Interviewer: What surface of the target does the binder cover?

Designer: It covers a set of beta strands and their adjoining loops on an adhesin domain-containing protein from a Vulcanimicrobiota bacterium. The binder is a helical minibinder of 85 residues. The complexes are computer models, so every structure and binding outcome here is predicted rather than measured.

Interviewer: The target sequence is: MRNVNVNVMIDRHRFSKNARIHGQMDGKPMDLTVRKGPQEGDAYITGEYDRGITTLRINSGIAEHGHAVFGRLGGVQVKGQWDTVNEEGDTSFKLNKASFDVDRQPEGVTASKGTLVRGDSRLTNAEGDEELVLLSDGQRISMSVDRKDSGDIEIRGKSGAGPFRLKMQARGLDNDLRVTGDLPEELSLMPLMWELYGDDSLRPPAQPFDMGTAATLGAFWQNQIR

The starting binder is: HKPVIKLLQDIVSVIQEYDKDPGMTIDDAVEKYIALLRENGMDPEDFREQFERIKAMAPVGPNALHQAMFNLRMFVVDVYERQNQ

Structure prediction before any mutation:
Amino acid sequence: MRNVNVNVMIDRHRFSKNARIHGQMDGKPMDLTVRKGPQEGDAYITGEYDRGITTLRINSGIAEHGHAVFGRLGGVQVKGQWDTVNEEGDTSFKLNKASFDVDRQPEGVTASKGTLVRGDSRLTNAEGDEELVLLSDGQRISMSVDRKDSGDIEIRGKSGAGPFRLKMQARGLDNDLRVTGDLPEELSLMPLMWELYGDDSLRPPAQPFDMGTAATLGAFWQNQIR
Amino acid sequence: HKPVIKLLQDIVSVIQEYDKDPGMTIDDAVEKYIALLRENGMDPEDFREQFERIKAMAPVGPNALHQAMFNLRMFVVDVYERQNQ
């Protein structure tokens, strides 16, 4: 386990709902374009991650309460399906042969459990600050999420490799984020999961995830493409 | 990988153009794919099966068509990887 340097931009276009995550993750290019279409909730994800070609299709038209995803992420073939399974917004994911379940609980608690992952995220105030405790493949990660009035988000945490800090700074006209600092390598897909499924996402998920849950989902995905 | 990523993006742009322009036929879209492949050092004959599937799925409906078009993009990645082995 190690903490890796992060220096990426998340560029967003409010009306087209296109986005681009681009820069450096662990000194390697991360450059992913998310383009809407053809139906609402559908997307094409194209680019490069972890020295591998990414081409993914998200298709909401074949799932009544969720999405399907197919293609390659970082050169690794993936096939998955997500469903919202009740009115509380509990979610069931399958990705290749692995599963991941999200259980929304009272008082801003969200519990996630999947293949080689567990995460508990808790909202700590009305501003949307969070605390997360995550186990990924036997490794413990904890972090806090502090949302600033400026729209900036600060993440501070601890892994087996020591403390880490990440800033997501609001930039430009609307919705762009500059993401700088470091993260455990297990969380390298958090910016993509935040863009796809987070509460500040340009995608319209049925019930969006908090940042802690998006980070846990990122660890789940990372385990499947490793 | 920059050239193949641009090719994949240009293919997505053709799909979006097709979806928005009622005067554009599926044959027009396939001709644009052929041109993009040639510009990027790929032989369109290697993609014949994918083009025939795209043409066959266009009257079936948008989900079937977009699956066939996605399969084309996956095969582009396969061909690129073989050429850059």
């Amino acid at each position: 386990m190690r903490n890796v340097n992060v220096n990426v931009m998340i560029d967003r276009h409010r009306f087209s709902k296109n986005a681009r995550i681009h820069g450096q993750m662990d000194g390697k290019p991360m450059d992913l374009t998310v383009r809407k279409g053809p139906q609402e909730g559908d997307a094409y994800i194209t680019g490069e991650y972890d020295r591998g070609i990414t081409t993914l299709r998200i298709n909401s038209g074949i799932a009544e309460h969720g999405h399907a995803v197919f293609g390659r992420l970082g050169g690794v073939q993936v096939k998955g399906q997500w469903d919202t399974v009740n009115e509380e917004g509990d979610t069931s994911f399958k990705l290749n042969k692995a599963s991941f379940d999200v259980d929304r609980q009272p008082e801003g608690v969200t519990a996630s459990k999947g293949t080689l992952v567990r995460g508990d995220s808790r909202l700590t105030n009305a501003e949307g600050d969070e605390e997360l405790v995550l186990l990924s493949d036997g490794q413990r990660i904890s972090m806090s999420v502090d949302r600033k009035d400026s729209g900036d988000i600060e993440i501070r945490g601890k892994s087996g490799a020591g403390p880490f800090r990440l800033k997501m700074q609001a930039r430009g006209l609307d919705n762009d984020l500059r993401v700088t600092g470091d993260l455990p390598e297990e969380l390298s897909l958090m910016p993509l999961m935040w863009e796809l499924y987070g509460d500040d996402s340009l995608r319209p998920p049925a019930q969006p995830f908090d940042m802690g849950t998006a980070a846990t989902l990122g660890a789940f995905w990372q385990n499947q493409i490793r | 990988h920059k050239p193949v990523i641009k090719l994949l993006q240009d293919i997505v742009s053709v799909i979006q153009e097709y979806d928005k322009d009622p005067g554009m036929t599926i044959d027009d879209a396939v001709e644009k794919y052929i041109a993009l492949l040639r510009e990027n050092g790929m032989d369109p004959e290697d993609f014949r099966e994918q083009f025939e599937r795209i043409k066959a799925m266009a009257p079936v409906g948008p989900n079937a068509l977009h699956q066939a078009m996605f399969n084309l993009r996956m095969f582009v990645v396969d061909v690129y990887e073989r050429q850059n082995q």

How do they meet?

Designer: Binder helix 1 runs past target T33, R35, T46, G47 and E48. Helix 4 covers target P38, Y44, T55 through R57, and F70 through R72. Both helices touch I53, in a target loop.

Interviewer: What happens with V4A, in the binder's helix 1?

Designer: It gives a large predicted loss, and the starting design remains the incumbent. V4 rests against target I53, whereas the alanine variant has no reliably modeled bound position. Removing valine's methyl branches probably leaves that hydrophobic target residue poorly covered.

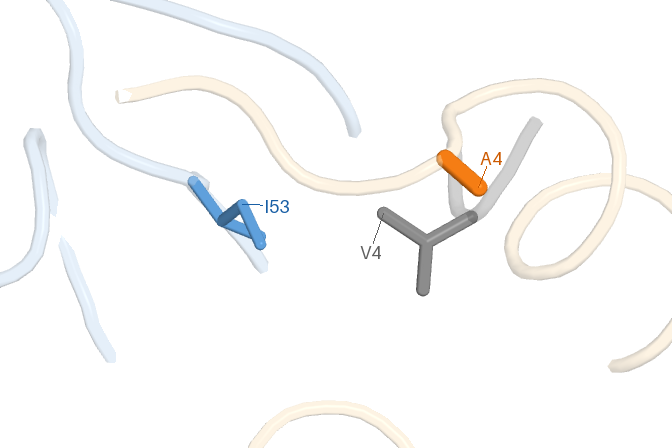
V4A laid onto the earlier pose beside target I53, with the old side chain gray, the new one orange and the target blue. Only one of the repeated predictions is pictured each time, with dashes for its possible hydrogen bonds; only those that persist from model to model count as bonds in the text.

Interviewer: And I5A, next door?

Designer: Predicted affinity is far lower. I5 lies against target G47 and E48, and with alanine the binder's placement becomes uncertain. Glycine leaves its backbone accessible to a neighboring side chain, and alanine may be too short to reach it.

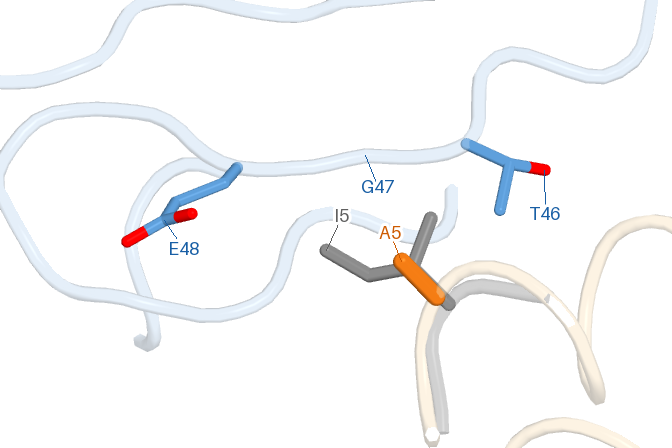
I5A on the earlier pose, with target T46, G47 and E48.

Interviewer: How does V12I fare, further along that helix?

Designer: It is predicted to boost binding, and this variant becomes the incumbent. Valine touches target R35. Isoleucine keeps that contact and also reaches target Y44. The likely benefit is that an extra carbon extends the nonpolar packing to the tyrosine while preserving the branched shape.

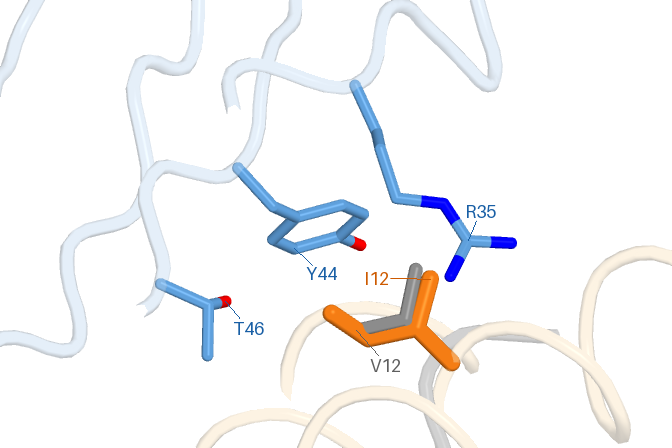
V12I with target R35, Y44 and T46.

Interviewer: What about Y80P, in helix 4?

Designer: That is predicted to be severely damaging. Y80 leans on target I53, and no dependable complex emerges with proline. Proline removes the aromatic ring and also lacks the backbone NH that helices use for hydrogen bonding, so lost packing, a distorted helix or both could be responsible.

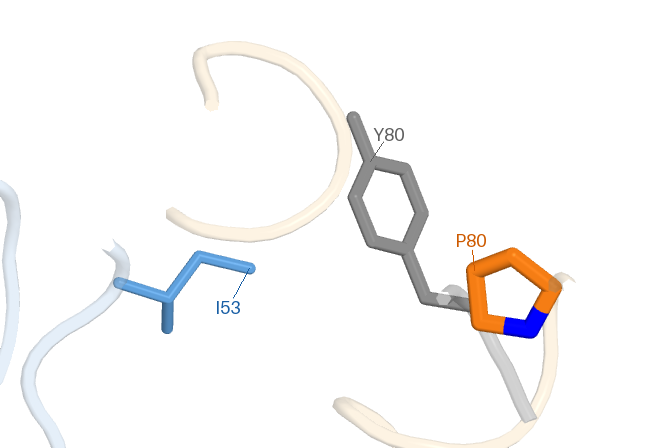
Y80P on the earlier pose, beside target I53.

Interviewer: What does Q67Y do, earlier in the same helix?

Designer: Predicted affinity is lower than the incumbent's. Tyrosine contacts target F70, as glutamine does, but its neighbors suffer. Binder N63 loses a hydrogen bond to target R57, binder H66 stops packing against target Y44, and the binder's own F70 loses its contact with target T55. The bulky ring may nudge this stretch of helix out of place.

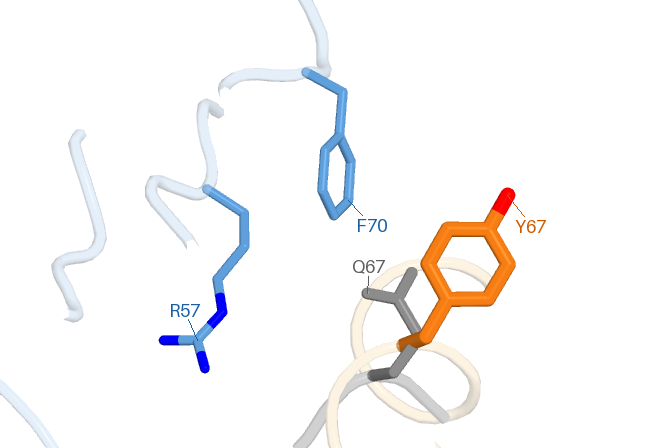
Q67Y with target R57 and F70.

Interviewer: And M74F, also in helix 4?

Designer: It is predicted to diminish binding sharply. M74 fits against target G71 and R72, while the phenylalanine variant cannot be placed with confidence. A flexible methionine can follow the contour of a loop, and I suspect a rigid, wider ring cannot do that here.

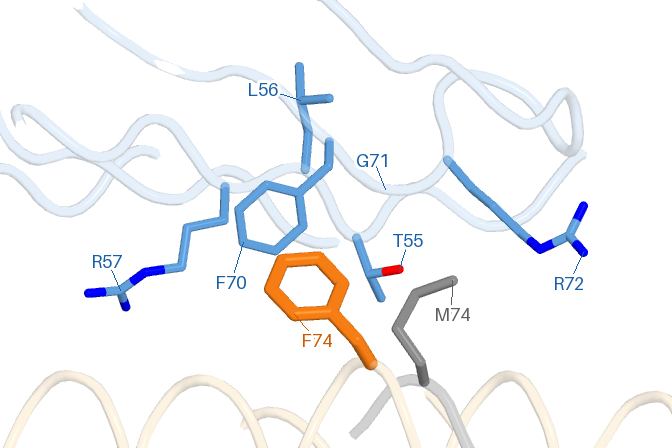
M74F with target T55, L56, R57, F70, G71 and R72.

Interviewer: What comes of F70H, on the binder's helix 4?

Designer: A predicted gain, so it joins V12I in the incumbent. Phenylalanine contacts target T55, L56, R57, F70 and G71. Histidine keeps all but G71 and adds a hydrogen bond to the backbone of target F70. Elsewhere, binder L8 and Q9 lose their packing against target T46. A ring that can both pack and hydrogen-bond seems to suit this partly polar patch well enough to outweigh those losses.

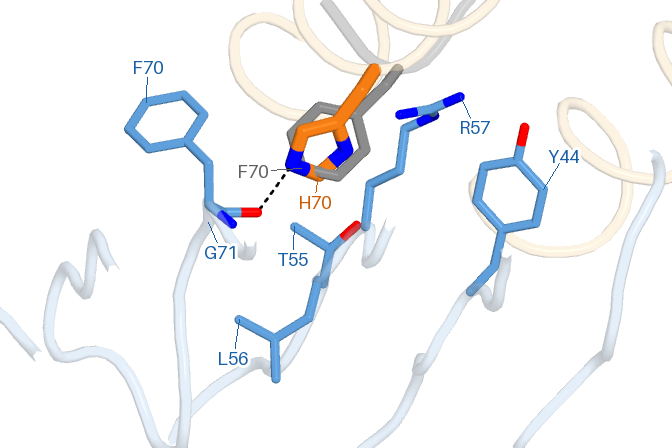
Binder F70H with target Y44, T55, L56, R57, F70 and G71.

Interviewer: How does Q67R compare with that incumbent?

Designer: Its predicted affinity is much lower. Q67 now only grazes target R57, N59 and F70, yet arginine leaves the binding arrangement unresolved. A positive charge near target R57 could be repelled. Since tyrosine also fares worse here, there may simply be little room for anything larger than glutamine.

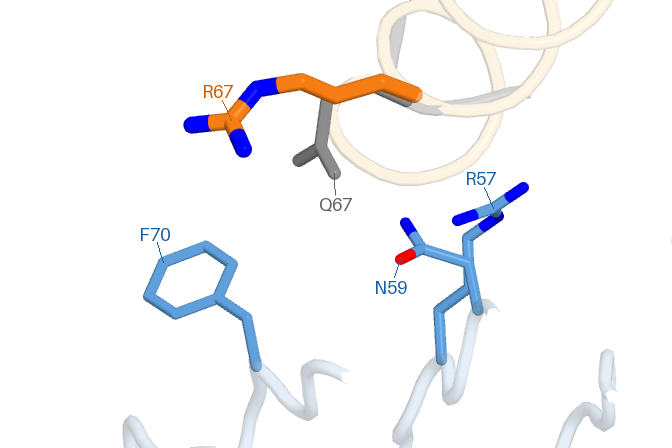
Q67R on the earlier pose, with target R57, N59 and F70.

Interviewer: What about H66M, the preceding residue?

Designer: The predicted loss is large. H66 sits against target P38 and hydrogen-bonds to target Y44. Methionine does neither and touches target R57 instead. Binder Q16 also loses its hydrogen bond to target R35, and binder H70 its packing with target T55. Histidine's polar ring probably helps position the helix in a way methionine cannot reproduce.

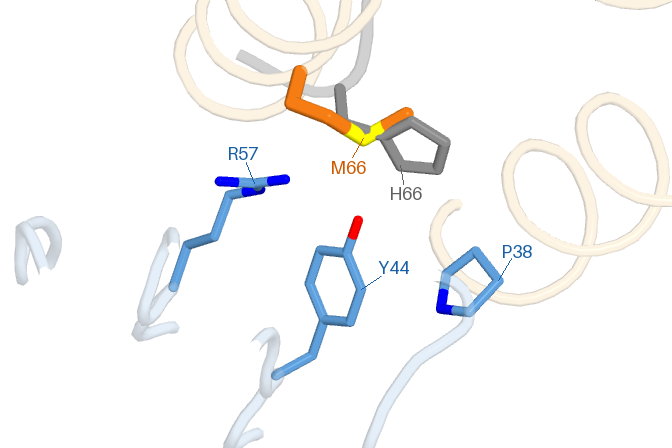
H66M with target P38, Y44 and R57.

Interviewer: And D10G, back in helix 1?

Designer: It is predicted to be very damaging. D10 has no consistent contact with the target, so the contacts don't explain why the variant lacks a convincing bound model. One possibility is that glycine, with its flexible backbone, destabilizes the helix that presents binder Q9, I12 and S13 to the target.

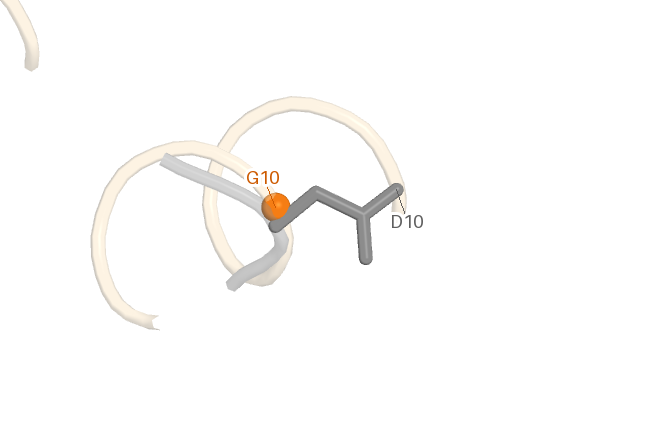
D10G on the earlier pose, with no target residue near enough to draw.

Interviewer: What does I5R do in that helix?

Designer: Predicted affinity falls steeply. Where isoleucine packs against target G47 and E48, arginine yields no trustworthy placement. One might expect a salt bridge to E48, but a nearby opposite charge doesn't guarantee one. Taken with I5A, this suggests that the position needs a substantial nonpolar side chain.

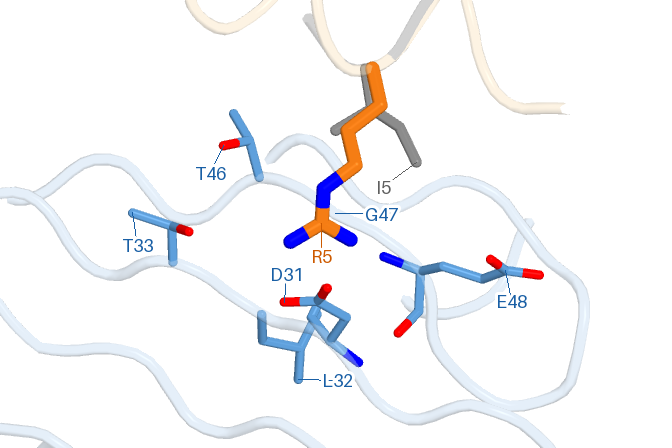
I5R on the earlier pose, with target D31, L32, T33, T46, G47 and E48.

Interviewer: How about R73L, in helix 4?

Designer: It is predicted to be highly advantageous, and the incumbent now carries V12I+F70H+R73L. Arginine lies against target Y44, whereas leucine merely brushes target T55. The new contacts appear around it: binder M69 and H70 now pack against Y44, and binder Q67 hydrogen-bonds to target R57. H70 gives up its packing with T55 and its hydrogen bond to the backbone of target F70, so that particular bond appears dispensable. My inference is that replacing the long, charged arginine with a compact, helix-friendly residue lets its neighbors settle around Y44.

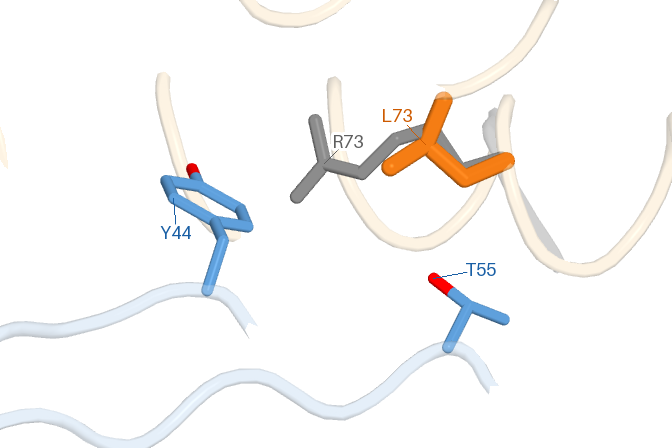
R73L with target Y44 and T55.

Interviewer: What happens with I12S, in helix 1?

Designer: That brings a large predicted loss. Isoleucine packs against target R35 and Y44, while serine only skims R35 and T46. Binder L8 gains contact with target T46, and binder Q16 packs against target R35 and hydrogen-bonds to target N18. However, binder H1 loses its contact with target E48, and binder N63 and Q67 lose their hydrogen bonds to target R57. Across serine, valine and isoleucine, more nonpolar bulk seems to serve this site better.

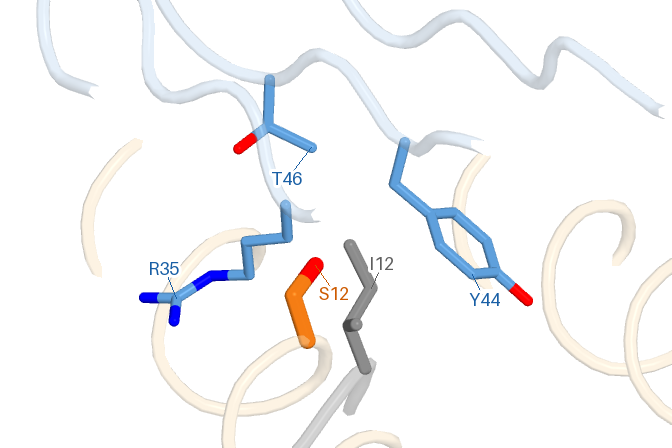
I12S with target R35, Y44 and T46.

Interviewer: And E81A, near the end of helix 4?

Designer: It is predicted to diminish binding greatly. E81 forms a salt bridge with target R72, and the alanine variant has no well-defined docking position. Binder D78 also pairs with R72 in the incumbent, but apparently cannot make up for the missing glutamate.

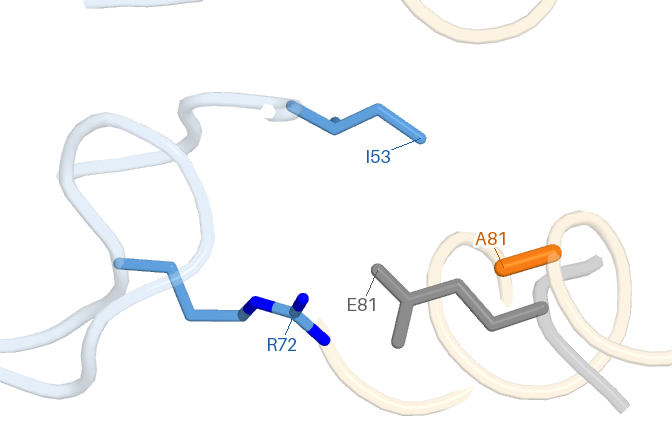
E81A on the earlier pose, with target I53 and R72.

Interviewer: What about M69L, in the same helix?

Designer: It is predicted to be tolerated, with essentially no change, so the incumbent keeps methionine. M69 packs against target Y44. Leucine hardly reaches that ring, but binder L73 gains contact with it, which may compensate.

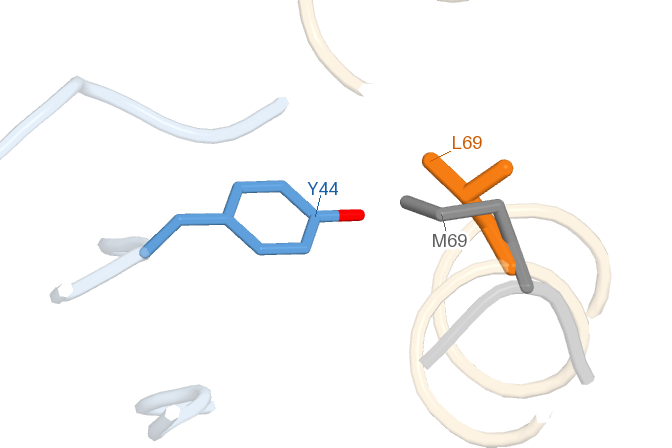
M69L beside target Y44.

Interviewer: Which design comes out best overall?

Designer: V12I+F70H+R73L, with a confidently modeled interface and far higher predicted affinity than the starting design.

Its sequence is: HKPVIKLLQDIISVIQEYDKDPGMTIDDAVEKYIALLRENGMDPEDFREQFERIKAMAPVGPNALHQAMHNLLMFVVDVYERQNQ

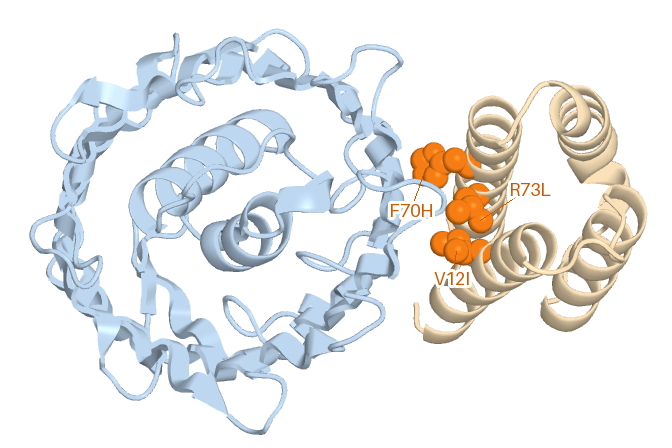
The whole final complex, with the target pale blue, the binder pale orange and the side chains changed by V12I+F70H+R73L as orange spheres.

Interviewer: So what does this target want from a binder?

Designer: The predictions favor close packing around target Y44, supplied by binder I12, H66, M69 and H70. They prefer isoleucine at 12 and leucine over arginine at 73, while 69 accepts methionine or leucine. At 66 and 70 they favor histidine, which combines packing with hydrogen bonding. In the final model H66 bonds to target Y44, and H70 to both the side chain and backbone of target T55.

Along the target's loops, the models favor keeping binder V4, V77 and Y80 against I53, isoleucine at 5 against G47 and E48, and flexible M74 against G71 and R72. The target's arginines take polar partners: binder Q9, S13 and Q16 for R35, N63 and Q67 for R57, and acidic D78 and E81 for R72. Several of those roles rest on modeled contacts alone, with no mutation to test them.

The predictions argue against shrinking the nonpolar side chains at binder positions 4, 5 and 12, putting arginine at 5, enlarging 67 or 74, swapping H66 for methionine, or removing the charge at 81. They also disfavor proline at 80 and glycine at 10, which suggests keeping the helices stable even where they make no steady contact with the target.